Designing a nanobody against ribosomal protein bS6

The starting design is a 121-residue nanobody (VHH) modelled against small ribosomal subunit protein bS6 from Chloroflexota.

Target sequence: MRNYELTVIVSPEVEEEALEGAIDKVKQFVAAGGGQVTNVDIWGRRRLAYPIRKHLEGYYAVIQAQISQEALPELERNLKLSEDVIRYLLVRLDA

Starting nanobody: QVQLQESGGGLVQAGGSLRLSCTYSGQGFEIIVLGWFRQAPGKERETVATINLITGSTQYADAVKGRFTISRDNAKDTVYLEMNSLKPEDTAVYYCASRGWDIDGKSQPNWGQGTQVTVSS

Structure prediction before any mutation:
Amino acid sequence: MRNYELTVIVSPEVEEEALEGAIDKVKQFVAAGGGQVTNVDIWGRRRLAYPIRKHLEGYYAVIQAQISQEALPELERNLKLSEDVIRYLLVRLDA
Amino acid sequence: QVQLQESGGGLVQAGGSLRLSCTYSGQGFEIIVLGWFRQAPGKERETVATINLITGSTQYADAVKGRFTISRDNAKDTVYLEMNSLKPEDTAVYYCASRGWDIDGKSQPNWGQGTQVTVSS
Repeated sequence: MRNYELTVIVSPEVEEEALEGAIDKVKQFVAAGGGQVTNVDIWGRRRLAYPIRKHLEGYYAVIQAQISQEALPELERNLKLSEDVIRYLLVRLDA
Repeated sequence: QVQLQESGGGLVQAGGSLRLSCTYSGQGFEIIVLGWFRQAPGKERETVATINLITGSTQYADAVKGRFTISRDNAKDTVYLEMNSLKPEDTAVYYCASRGWDIDGKSQPNWGQGTQVTVSS
């Protein structure tokens, strides 16, 4: 297990009342590989640095978690296939 | 493309202090995380400290907790590493690095050229 920080942008097409559900699915992707989410910080709607698919805003969330190296490929596969997640960045915090 | 410029390295006696600066810029790339990394001769590069630019959240390697502080000045597009109570073991080349996305969603690390920190006994 290593410490990771997962930053996601959720599509602005997701209704605000559905945002927590979209984030919960991301947490479930982590948990499915035996990972443990240790913190979630939802920043809400935020202006993007540049347009993504003509959207000027998106929902940013930052998730801290312990994830095994063996679980990373499946986690990234699920994130790439998600309709709600338009960007993700997975950063290993401990080296 | 992201451009990172480190400064502030130098020679200092044990117990001393230094502040490193990393000024960042770039077009078509969103920087999400900035960090300081170091590499001593004969050793692998290791993480020193990181800051998430969305939340301001920071993380530190155990070896530097309580002695080093990462911070940012958004007005100057600059991240700092305040290094206090320096030890000879802190001697290394210190690198600023960024993680984020380009316009196509590609995430490649970007590295500065490094700044030498030497702590004499």

The nanobody sits mainly on the target's beta strands. CDR1 reaches target Thr7, Ala49, Tyr60 and Leu89, CDR2 covers a stretch including Glu5, Asp41 and Trp43, and CDR3 meets Ile9, Tyr50 and the strand around Leu89. Numbering runs sequentially along each chain, without an antibody scheme.

All structures and outcomes here are computed, so each effect on binding is a prediction, not a measurement. Every variant is compared with the parent sequence, the best design up to that point.

1. Q: Binder Ile103 in CDR3 packs against target Tyr50, and its backbone hydrogen-bonds to target Arg87. What does Ile103Pro do?

A: The ranking is essentially unchanged, and Ile103 stays. Proline keeps both contacts, suggesting that the loop can accommodate its rigid ring.

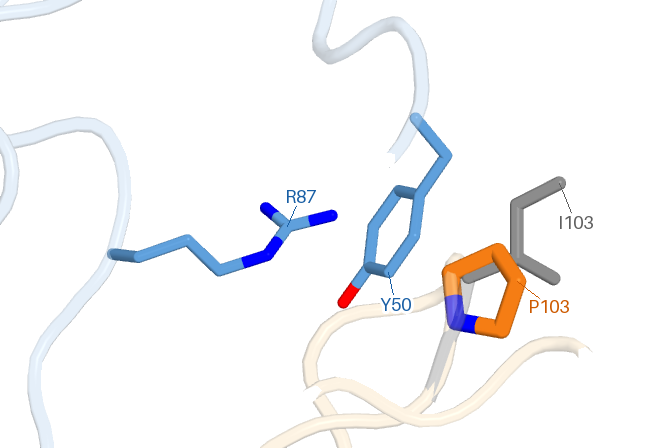
Ile103Pro beside target Tyr50 and Arg87, with the old side chain gray, the new one orange and target residues blue. In every panel, a dashed line is a polar contact in that particular model; a bond that most other predictions lack is treated as absent in the text.

2. Q: Binder Trp101 in CDR3 lies against target Ile9, Arg87, Tyr88 and Leu89, hydrogen-bonding to the Tyr88 backbone and, through its own backbone, to Tyr50. How does Trp101Arg fare?

A: It ranks far lower and cannot be placed reliably on the target. A flexible, charged chain probably cannot replace the broad indole ring, especially near positive target Arg87.

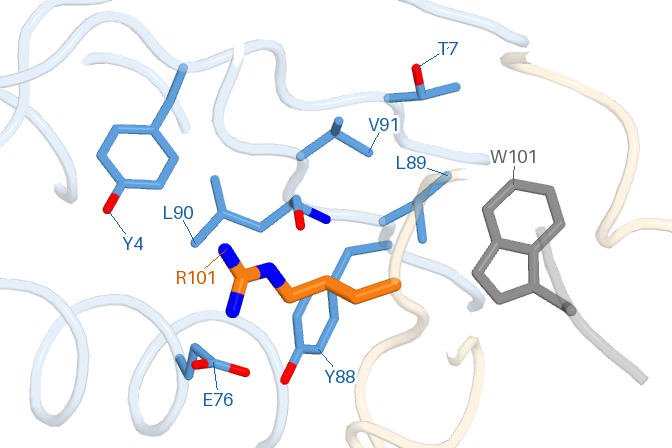
Trp101Arg laid onto the parent's pose, with target residues including Thr7, Tyr88 and Leu89.

3. Q: What happens when Ile103Val shortens the binder side chain resting on target Tyr50?

A: The variant ranks level with the parent sequence, which is kept. Valine retains the Tyr50 packing and the backbone bond to target Arg87, so the extra carbon seems dispensable.

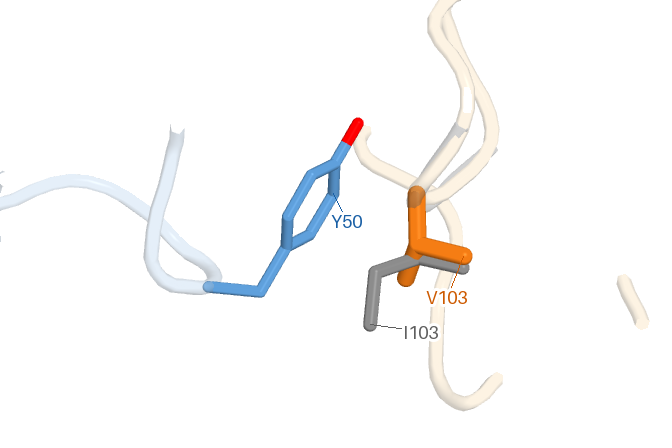
Ile103Val beside target Tyr50.

4. Q: Binder Gly100 in CDR3 only grazes target Leu89. What follows from Gly100Arg?

A: The ranking falls sharply, and the predicted pose becomes uncertain. There may be no room for arginine, or the loop may need a backbone shape that favors glycine.

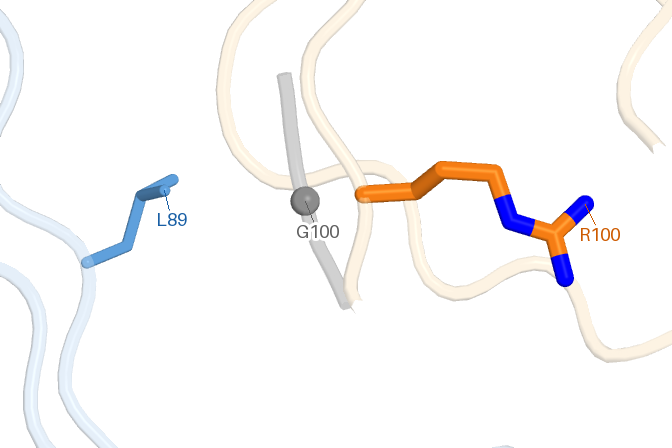
Gly100Arg laid onto the parent's pose near target Leu89.

5. Q: Binder Arg99 in CDR3 rests on target Leu89 and Val91. How does Arg99Phe compare?

A: It ranks higher and becomes the parent sequence. Phenylalanine covers the same two hydrophobic residues, which likely suit an aromatic ring better than a charged side chain. Binder Val33 now packs on target Val91, and binder framework residues Thr47 and Thr50 on target Leu93. The backbones of binder Trp101 and Asp102 lose their hydrogen bonds to target Tyr50.

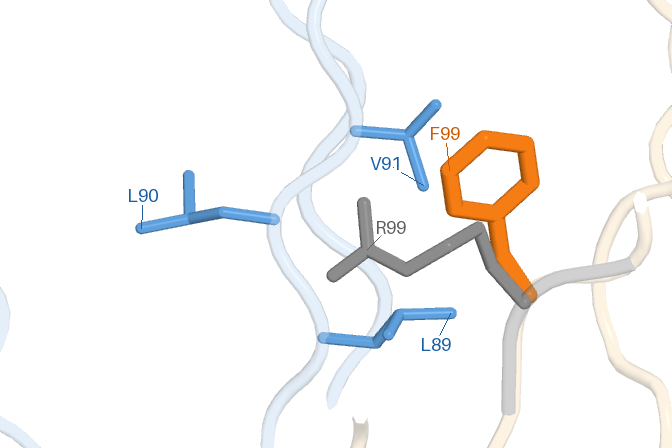
Arg99Phe with target Leu89, Leu90 and Val91.

6. Q: Binder Ile32 in CDR1 packs against target Thr7 and Leu89. What is the effect of Ile32Glu?

A: The variant ranks much lower, with no dependable pose. Burying a carboxylate against leucine would cost it contact with water, a plausible reason for the drop.

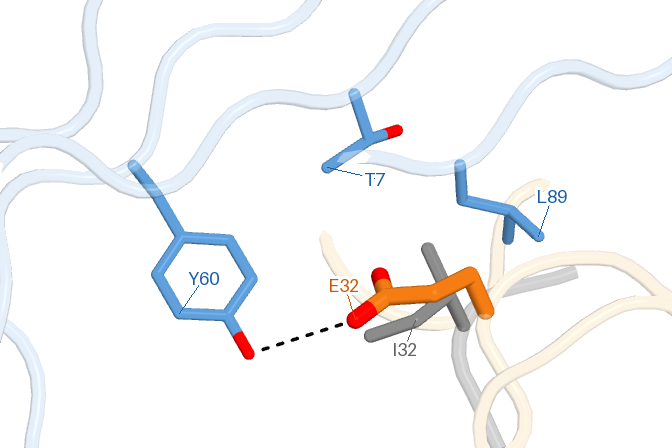
Ile32Glu with target Thr7, Tyr60 and Leu89.

7. Q: How does Ile32Phe, which puts a ring on the binder where isoleucine meets target Thr7 and Leu89, fare?

A: It ranks far below the parent sequence, and its placement is unreliable. Hydrophobicity alone appears insufficient, since the ring may be too large or too flat for this space.

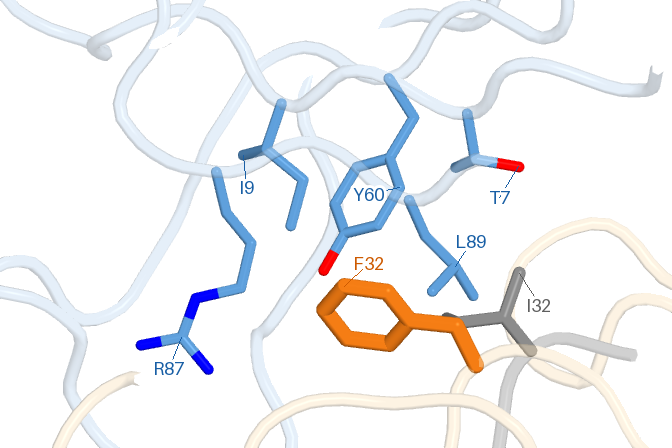
Ile32Phe among target Thr7, Ile9, Tyr60, Arg87 and Leu89.

8. Q: The backbone of binder Gly28 in CDR1 hydrogen-bonds to target Tyr50. What does Gly28Ala do?

A: The ranking hardly moves, and Gly28 stays. Alanine makes the same backbone bond, and its methyl group seems to add nothing useful.

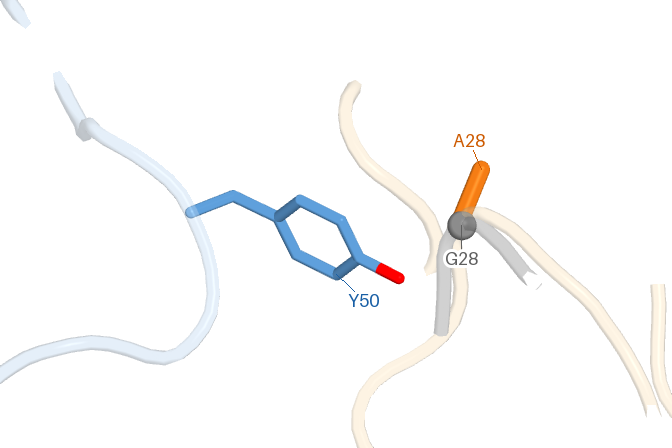
Gly28Ala beside target Tyr50.

9. Q: Binder Thr55 in CDR2 touches target Asp41, Trp43 and Val62. Where does Thr55Asn rank?

A: It ranks higher and is carried forward with Arg99Phe as the parent sequence. Asparagine still packs on Trp43 and Val62 and now hydrogen-bonds to Asp41. Giving that carboxylate an amide partner probably explains the gain.

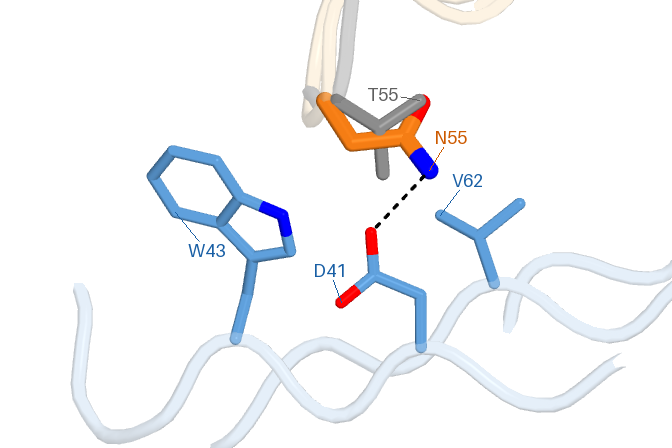
Thr55Asn with target Asp41, Trp43 and Val62.

10. Q: Binder Gly100 still just brushes target Leu89. What comes of Gly100Val?

A: The variant ranks far lower. Valine finds no steady contact with the target, and hydrogen bonds shift elsewhere. Binder Ser57 switches from target Gln64 to Glu5, while target Tyr50 trades the backbone of binder Gly28 for those of Trp101 and Asp102. Even a modest side chain may distort the loop and shift the nanobody.

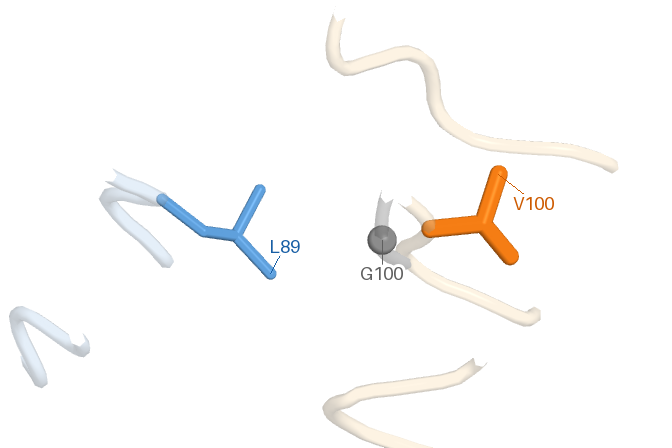
Gly100Val near target Leu89.

11. Q: Binder Gly105 in CDR3 makes only glancing contact with target Arg87. How does Gly105Gln compare?

A: It ranks lower. Glutamine does pack on Arg87, and the backbones of binder Trp101 and Asp102 regain their bonds to target Tyr50. However, binder Gly28 loses its bond to Tyr50 and binder Ser57 its bond to target Gln64. The added contact may come at the price of a poorer overall fit.

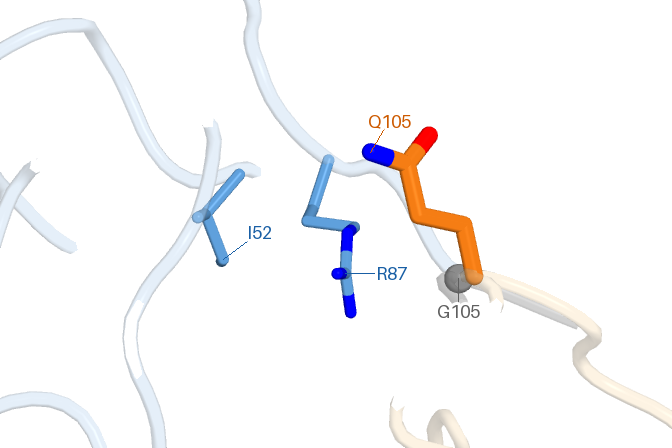
Gly105Gln with target Ile52 and Arg87.

12. Q: Binder Asn55 hydrogen-bonds to target Asp41 and lies against Trp43 and Val62. What does Asn55Asp change?

A: The parent sequence stays ahead, as this variant ranks lower. Aspartate keeps the packing but puts a negative charge beside Asp41 in place of the hydrogen bond, so repulsion is the likely cause. The bond from binder Ser57 to target Gln64 also disappears.

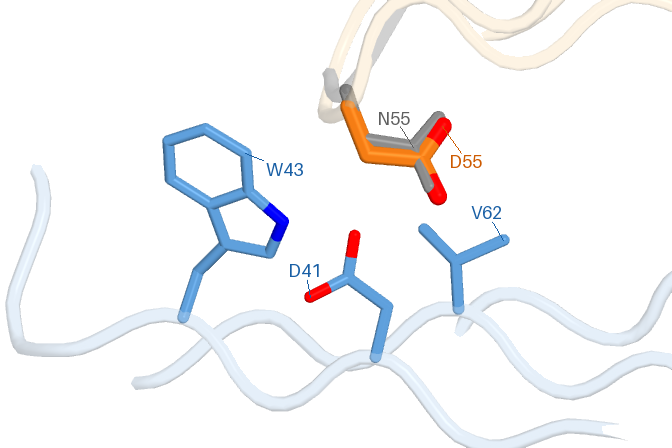
Asn55Asp with target Asp41, Trp43 and Val62.

13. Q: Binder Asn52 in CDR2 hydrogen-bonds to target Glu5 and Thr7 and packs against Glu5 and Val62. What is the result of Asn52Phe?

A: The ranking drops steeply. The ring touches target Thr7, Trp43 and Val62 but supplies neither hydrogen bond. It also seems to displace its neighbors: binder Ile54 trades target Val62 for Arg46, and binder Asn55 loses both its Asp41 bond and its Val62 contact.

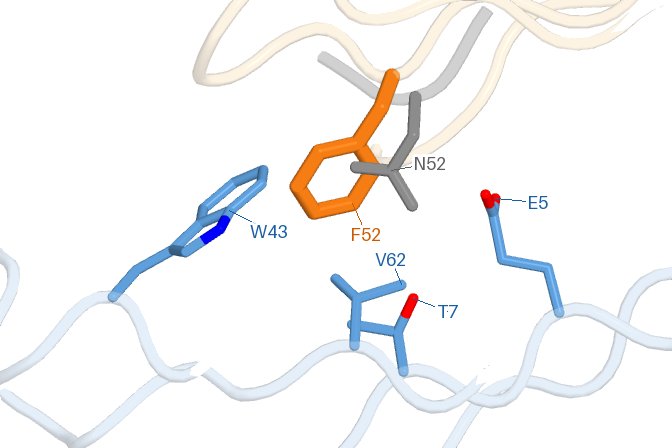
Asn52Phe with target Glu5, Thr7, Trp43 and Val62.

14. Q: In the current parent sequence, binder Ile103 contacts only target Tyr50. How does Ile103Thr fare?

A: It ranks about the same, and Ile103 is retained. Threonine packs on Tyr50 and forms a backbone bond to target Arg87. Together with proline and valine, it suggests that this position accepts varied compact side chains.

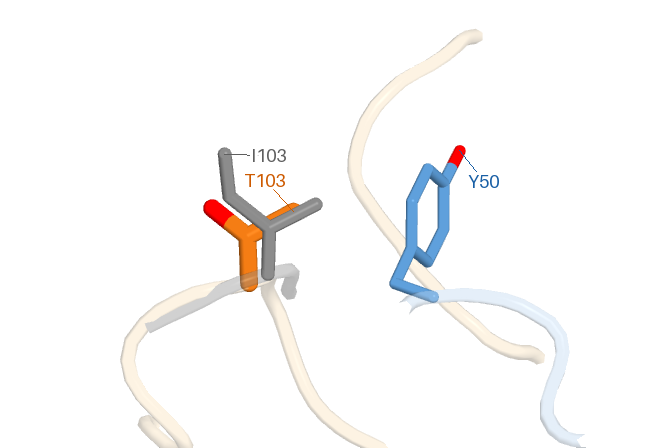
Ile103Thr beside target Tyr50.

15. Q: What happens when Gly100Glu places an acid where the binder's glycine skims target Leu89?

A: This variant ranks far lower. Glutamate holds no lasting target contact, binder Gly28 loses its bond to target Tyr50, and binder Ser57 moves from target Gln64 to Glu5. Positive, hydrophobic and negative replacements all fare badly, which points to space or backbone geometry more than charge.

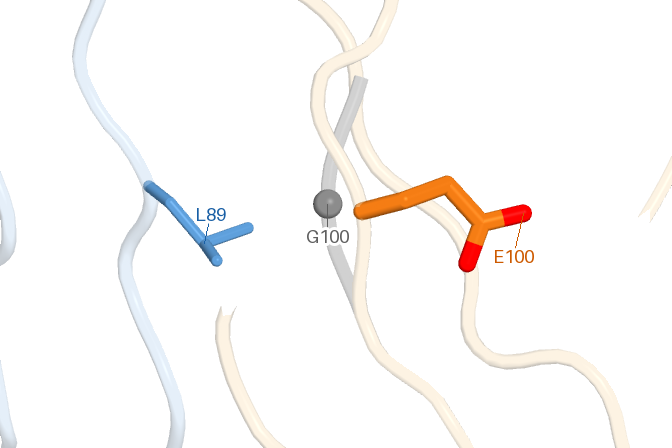
Gly100Glu near target Leu89.

16. Q: Ile32Met replaces the binder's branched contact with target Thr7 and Leu89 with a flexible chain. Where does it rank?

A: It ranks lower, though the drop is smaller than with glutamate or phenylalanine. Methionine keeps Leu89 but exchanges Thr7 for target Tyr60, and binder Ser57 loses its bond to target Gln64. Isoleucine's compact shape probably fits this spot best of the four.

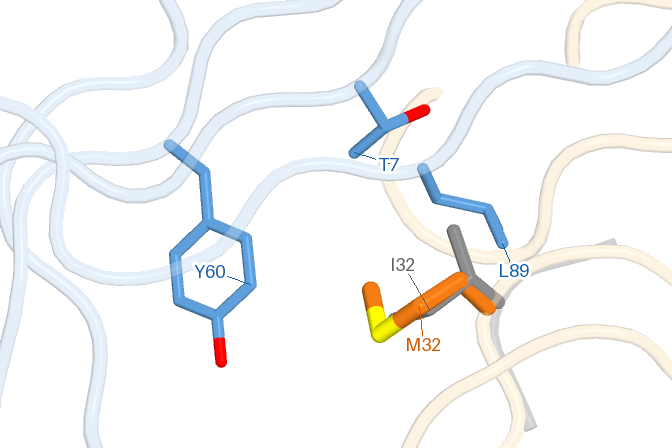
Ile32Met with target Thr7, Tyr60 and Leu89.

The best design overall carries Arg99Phe and Thr55Asn. It ranks far higher than the start, and its interface is predicted with confidence.

Final nanobody: QVQLQESGGGLVQAGGSLRLSCTYSGQGFEIIVLGWFRQAPGKERETVATINLINGSTQYADAVKGRFTISRDNAKDTVYLEMNSLKPEDTAVYYCASFGWDIDGKSQPNWGQGTQVTVSS

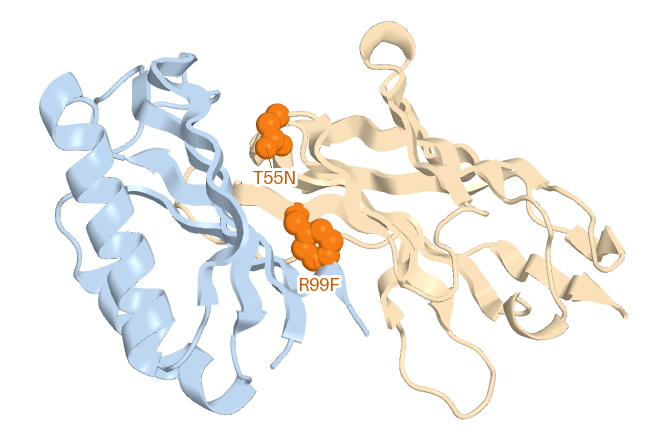
The whole final complex, with the target pale blue, the binder pale orange and the side chains that differ from the start as orange spheres.

Against this target, the predictions favor hydrophobic cover around target Leu89: phenylalanine at binder position 99, reaching target Val91, tryptophan at 101, reaching target Ile9 and Tyr88, and isoleucine at 32, reaching target Thr7. They also favor neutral hydrogen-bonding side chains in CDR2, with binder Asn52 facing target Glu5 and Thr7 and binder Asn55 facing target Asp41. Glycine is preferred at binder position 100 and, on the evidence of one substitution, at 105. Binder position 103 tolerates several compact residues, and 28 accepts alanine.

The predictions disfavor charged side chains against the Leu89 patch, an acid beside target Asp41, bulky rings at binder positions 32 and 52, and every side chain tried at binder position 100.